Tuning a minibinder against a putative endonuclease

Our target is a putative endonuclease, or possibly one domain of it: MYYAYIVASRSHNFYVGVTSDLMKRVWQHKEGIFEGYSKRYKCNRLVWFGAVLDAIAREKQLKGWSRVKKIGLIERQNPVWLDLSEGWGEEMVLPQQR

We start from this 75-residue minibinder: QSAREELERMQRRLERRIEQAERALSAPDFDEAQAGGGRRYTRASLERRLARLKRLRQVLKDQPKAQKELEEEEQ

Here is the predicted structure of the unmutated complex.
Amino acid sequence: MYYAYIVASRSHNFYVGVTSDLMKRVWQHKEGIFEGYSKRYKCNRLVWFGAVLDAIAREKQLKGWSRVKKIGLIERQNPVWLDLSEGWGEEMVLPQQR
Amino acid sequence: QSAREELERMQRRLERRIEQAERALSAPDFDEAQAGGGRRYTRASLERRLARLKRLRQVLKDQPKAQKELEEEEQ
Repeated sequence: MYYAYIVASRSHNFYVGVTSDLMKRVWQHKEGIFEGYSKRYKCNRLVWFGAVLDAIAREKQLKGWSRVKKIGLIERQNPVWLDLSEGWGEEMVLPQQR
Repeated sequence: QSAREELERMQRRLERRIEQAERALSAPDFDEAQAGGGRRYTRASLERRLARLKRLRQVLKDQPKAQKELEEEEQ
């Protein structure tokens, strides 16, 4: 089971991704450990997510949507643009080391 | 893990943060009773955070229904 998700910067630059572990993936965005667009523009606020059956297809679909359509998607669920990960804790524990 | 288990985990973490904030705000010694994290809050800033966390609780509670409604509209 996967999640599709959108993380945003405070100036609303968007990054679309998919993951089987949403909490870990959002933590990784907040730590800036991914190279590329999301790190460069600090897309680390979780503004939308949804469970998906076909992660590859949903990711392609969402990445192909216009900016206006993505904003509509986000605002339908999250009209005040809360960081949906705020309740997970201010310091997230890394996965246990083995 | 299933999507249901992950959402429940998110909700449990959120409830802990809400409880911690509520306990701190009602405690005789606010500084000692704060929500156990690494960050210190003023009373006013913790009240604002608690309000945000409660709004977030509702967003997470409604997420499965919002997801289902979206899927129906896309068909």

Two binder helices cover the site. Helix 1 lies against the target's Tyr3, Leu22, Met23, Phe49 and Trp88. Helix 3 meets the target's Phe49, Leu73 and Leu84, and forms salt bridges with its Arg58, Arg76 and Glu86.

Every substitution is in the binder, and each variant is compared with the reference, the best design so far. All structures and binding effects here are computed, and only experiments could confirm them.

1. We begin with A3P and E74L, which together give a predicted loss. In the reference, Ala3 makes a backbone hydrogen bond to target Tyr3, and Glu74 pairs with target Arg58. Proline lacks an amide hydrogen and leucine has no charge, so either could hurt, but the variant cannot be placed reliably on the target. We keep the starting design.

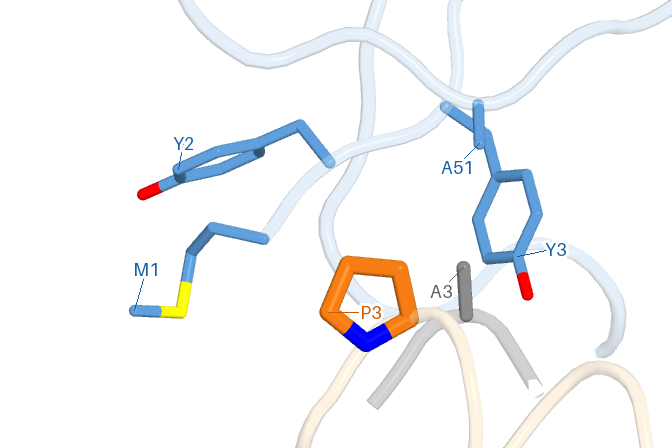
A3P beside target Met1, Tyr3 and Ala51, with the old side chain gray, the new one orange and target residues blue. In every panel, a dashed line is a polar contact in that particular model; the description keeps to bonds found in a majority of the models.

2. Combining M10V with Y41K is predicted to impair binding severely, and both are dropped. Met10 in helix 1 nestles among target Leu22, Met23 and Trp88, while the binder's loop residue Tyr41 only grazes target Glu90. Valine may be too short for that hydrophobic patch, but we have no trustworthy bound structure and cannot separate the substitutions.

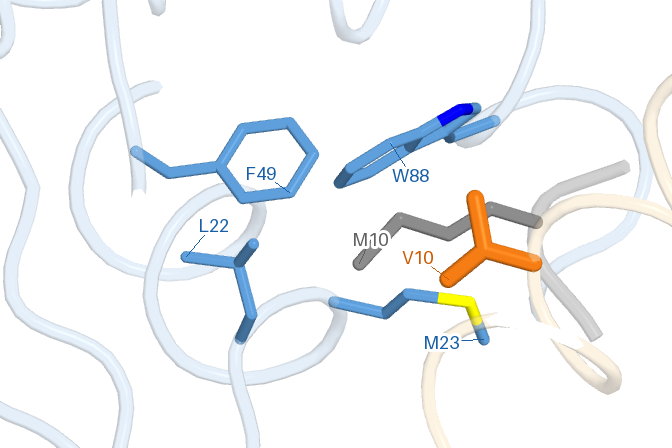
M10V among target Leu22, Met23, Phe49 and Trp88.

3. The variant with S2R and V59L is expected to be a weaker binder, so the reference stands. Near the binder's N-terminus, Ser2 hardly reaches target Met1, whereas Val59 in helix 3 rests on target Leu84. Both replacements are larger, but the modelled complex is too uncertain to show what suffers.

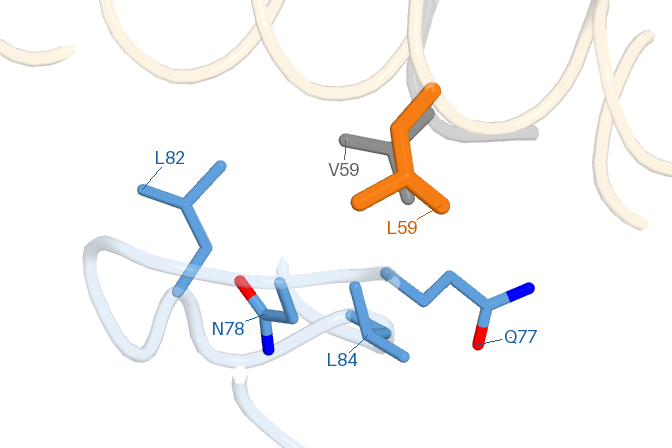
V59L near target Gln77, Leu82 and Leu84.

4. R9Q alone is predicted to diminish binding, and we keep arginine. Both side chains lie against target Met23 from helix 1, so the contacts leave this loss unexplained.

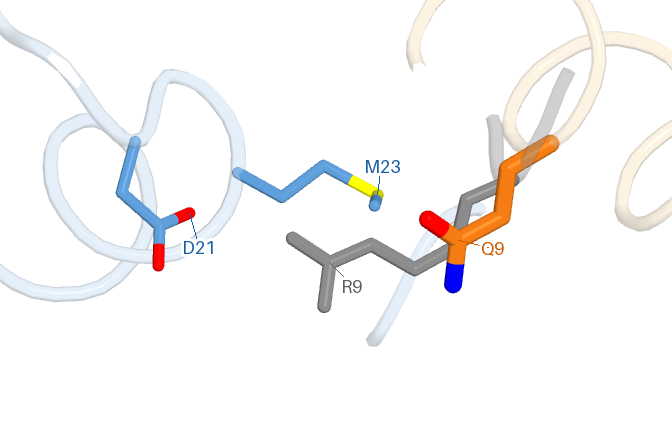
R9Q beside target Asp21 and Met23.

5. Next comes L56I, a large predicted gain. Leu56 in helix 3 touches target Leu84, and isoleucine keeps that contact while adding target Leu82. Size and hydrophobicity scarcely change, so branching nearer the backbone probably fits this leucine pair better. This variant becomes the reference.

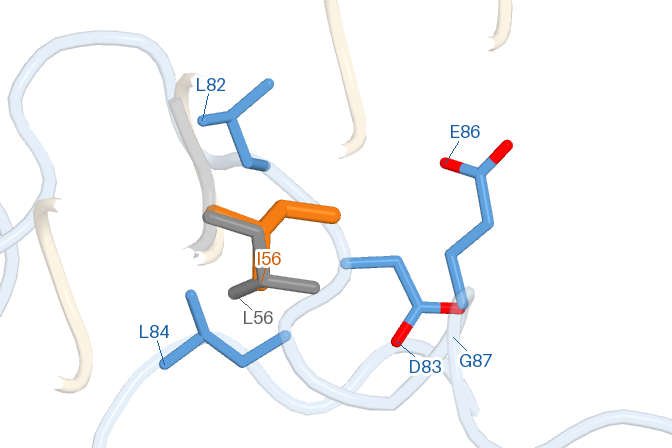
L56I beside the target loop containing Leu82, Leu84 and Glu86.

6. Together, Q20E and A35S leave predicted binding about the same. Gln20 in helix 1 has no stable partner here, while Glu20 and the binder's Ala24 both meet target Met92. Binder loop position 35 stays off the interface. The added packing brings no evident benefit, and neither substitution is kept.

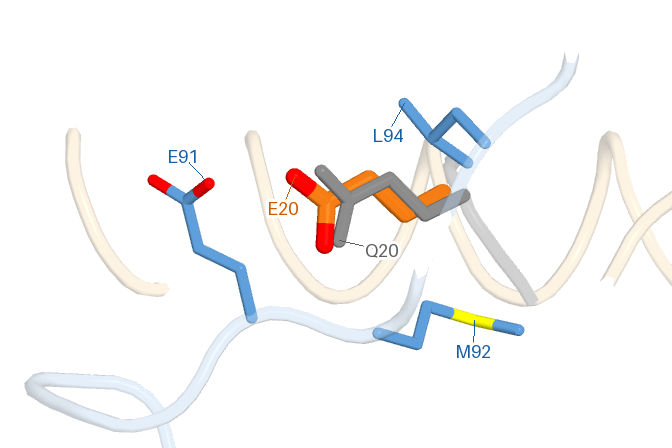
Q20E near target Glu91, Met92 and Leu94.

7. Pairing E6L with A35S is predicted to improve binding. Glu6 in helix 1 hydrogen-bonds to the backbone of target Leu22 and Met23, but sits near the target's negatively charged Asp21. Leucine gives up those bonds and lies against target Tyr3, Leu22 and Met23. Binder Ser2 gains a backbone hydrogen bond to target Tyr3, while binder Met10 and Gln67 lose their links to target Leu22 and Ala51, respectively. Less repulsion and more hydrophobic packing are plausible reasons, since Ser35 makes no lasting contact, but E6L is not tested alone. Both substitutions enter the reference.

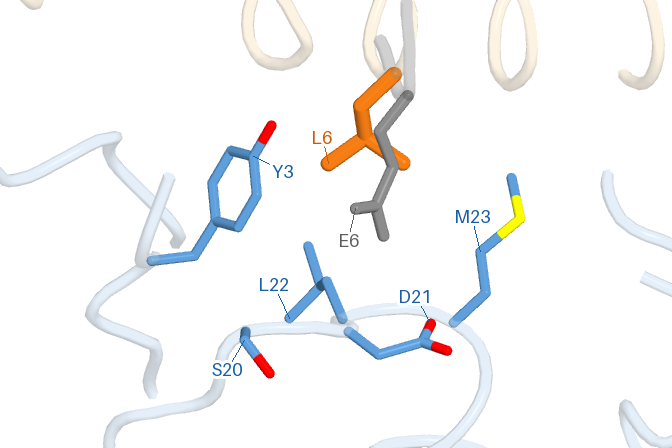
E6L among target Tyr3, Asp21, Leu22 and Met23.

8. With Y41F and R49K, expected affinity is essentially unchanged. Lys49 in helix 3 preserves arginine's salt bridge to target Glu86, suggesting that either positive side chain serves. The binder's Phe41 and Arg55 pick up contacts with target Met92 and Leu82, respectively, without a net advantage. We keep the reference.

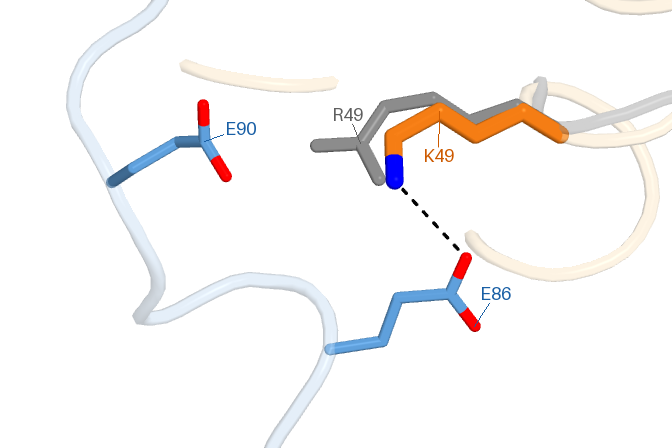
R49K near target Glu86 and Glu90.

9. L14W is expected to reduce affinity sharply. Leu14 in helix 1 just brushes target Gly87, whereas tryptophan spreads over target Leu84, Ser85, Glu86 and Trp88. Other contacts appear too, but binder Arg13 loses its packing against target Trp88, as does binder Leu53 against target Glu86. The bulky ring probably disturbs the fit around this target loop, so touching more residues need not help. Leucine stays.

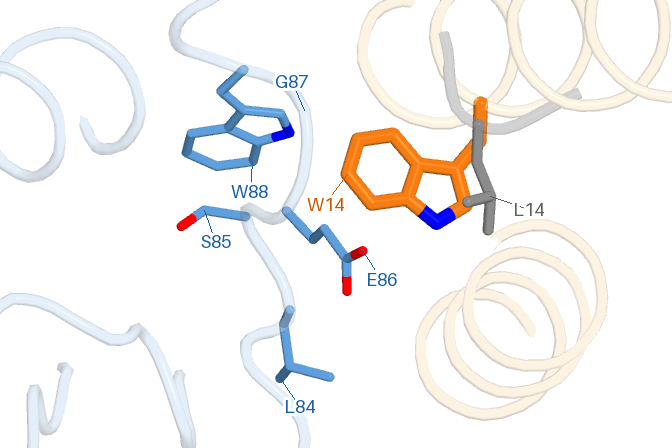
L14W beside the target stretch from Leu84 to Trp88.

10. Q63L with E74D brings a large predicted loss, and both helix 3 substitutions are discarded. Leu63 still touches target Phe49 and adds target Gln77, but cannot make glutamine's hydrogen bond to the Phe49 backbone. The shorter Asp74 loses the salt bridge to target Arg58. Binder Leu60 and Leu70 also leave their hydrophobic partners. Either polar link may help seat the helix, though we cannot apportion the loss.

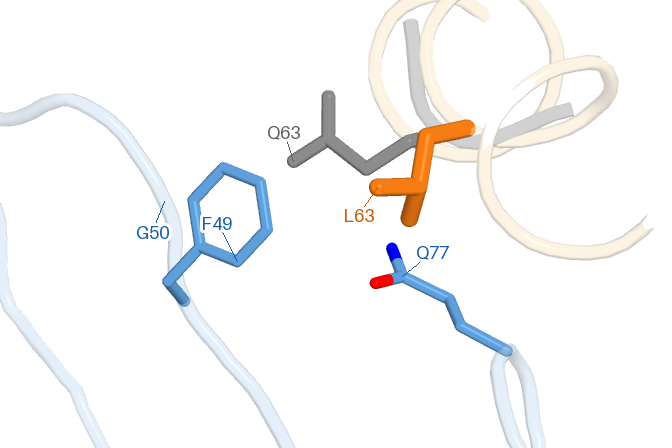
Q63L near target Phe49, Gly50 and Gln77.

11. R13V is predicted to boost binding. Arg13 in helix 1 lies against target Met23 and Trp88 and hydrogen-bonds to the latter's backbone. Valine retains only the Trp88 packing. Elsewhere, binder Arg17 and Gln67 gain hydrogen bonds to the backbone of target Gly87 and Ala51, respectively, and binder Arg23 meets target Leu94. A compact side chain may let the binder settle more favorably. We carry Val13 forward.

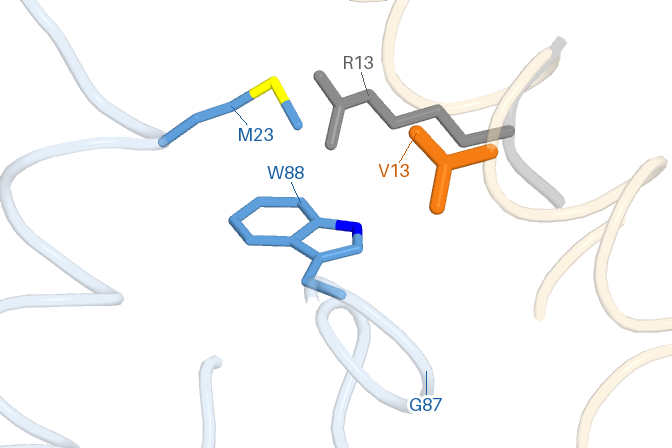
R13V beside target Met23, Gly87 and Trp88.

12. A27S makes no appreciable difference to predicted binding and is not adopted. Neither side chain at this loop position engages the target steadily. Binder Arg23 loses touch with target Leu94, suggesting that this contact matters little.

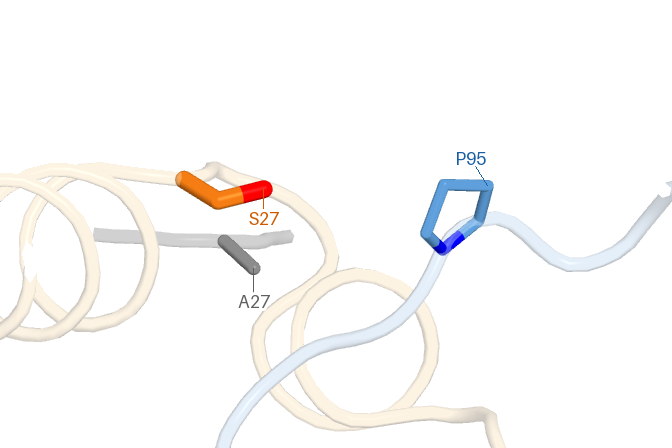
A27S shown with target Pro95.

13. Q20E on its own is predicted to be about neutral. In the current reference, Gln20 rests on target Met92 and Leu94, while glutamate loses that packing and approaches the like-charged target Glu91. That looks unfavorable, so this edge of the site seems forgiving. Gln20 remains.

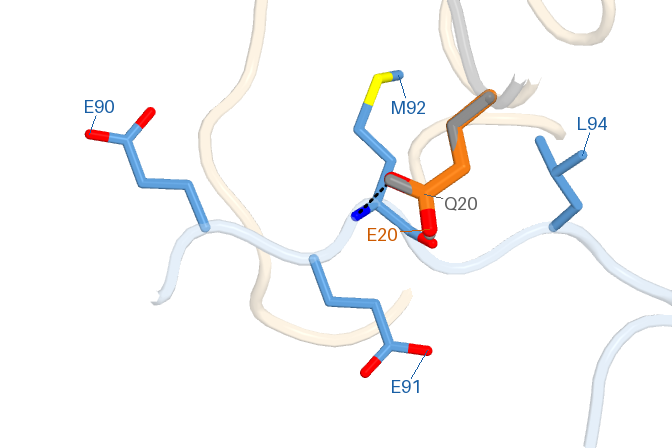
Q20E with target Glu90, Glu91, Met92 and Leu94.

14. For L60Y, expected affinity holds roughly steady. Leu60 in helix 3 contacts target Phe49. Tyrosine instead lies against target Leu84, hydrogen-bonding to its backbone and to target Trp88. Meanwhile, binder Met10 gains target Met23, but several contacts with target Met92 and Leu94 disappear. These changes may cancel, and we retain leucine.

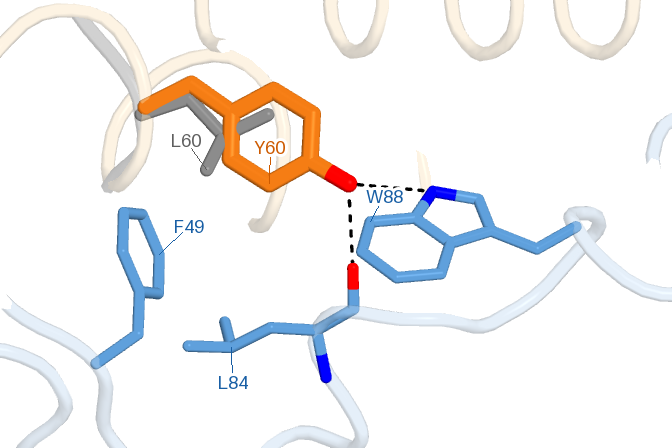
L60Y among target Phe49, Leu84 and Trp88.

15. The variant carrying R9E and Q20E is expected to bind about as well as the reference, which stays in place. Glu9 keeps arginine's contact with target Met23, and Glu20 again trades its packing for a place near target Glu91. Binder Gln67 lets go of target Gly50 and Ala51. The contacts do not explain why this pair is tolerated when R9Q, in an earlier background, is not.

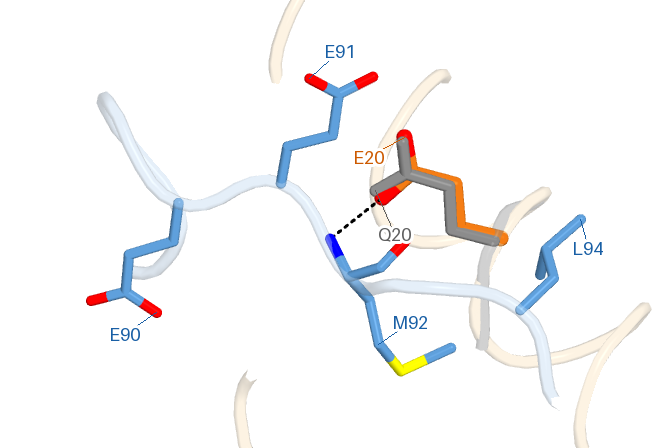
Q20E alongside target Glu90, Glu91, Met92 and Leu94.

16. E73R leaves predicted binding much as it is. Glu73 in helix 3 forms a salt bridge with target Arg76, and the new arginine lies against that same residue despite their like charges. The bridge may contribute little, or the packing may compensate. The reference is unchanged.

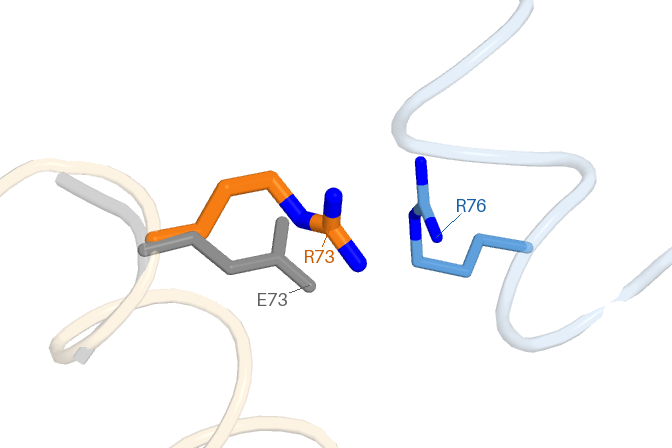
E73R beside target Arg76.

The best design overall carries E6L, R13V, A35S and L56I, a large predicted gain over the start: QSARELLERMQRVLERRIEQAERALSAPDFDEAQSGGGRRYTRASLERRLARLKRIRQVLKDQPKAQKELEEEEQ

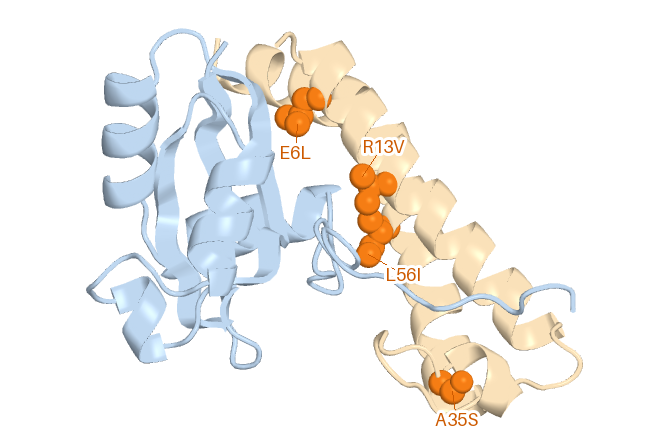
The final complex, with the target pale blue, the binder pale orange and the side chains that differ from the start as orange spheres.

So what does this target want? The predictions favor well-fitted hydrophobic side chains on two patches. On binder helix 3, Ile56 against target Leu82 and Leu84 is the clearest case. On helix 1, they favor a compact Val13 against target Trp88 and, less certainly, Leu6 against target Tyr3, Leu22 and Met23, with no acid beside target Asp21.

They also favor keeping the binder's long, hydrophobic Met10, its Gln63 for the hydrogen bond to target Phe49, its Glu74 for the bridge to target Arg58, and its small Ala3 and Val59, although that evidence comes from paired substitutions. They argue against tryptophan at binder position 14 and glutamine at 9. Binder positions 20, 27, 41, 49, 60 and 73 tolerate the replacements tried, without predicted benefit. On this surface, the fit of a side chain appears to matter more than how many residues it touches.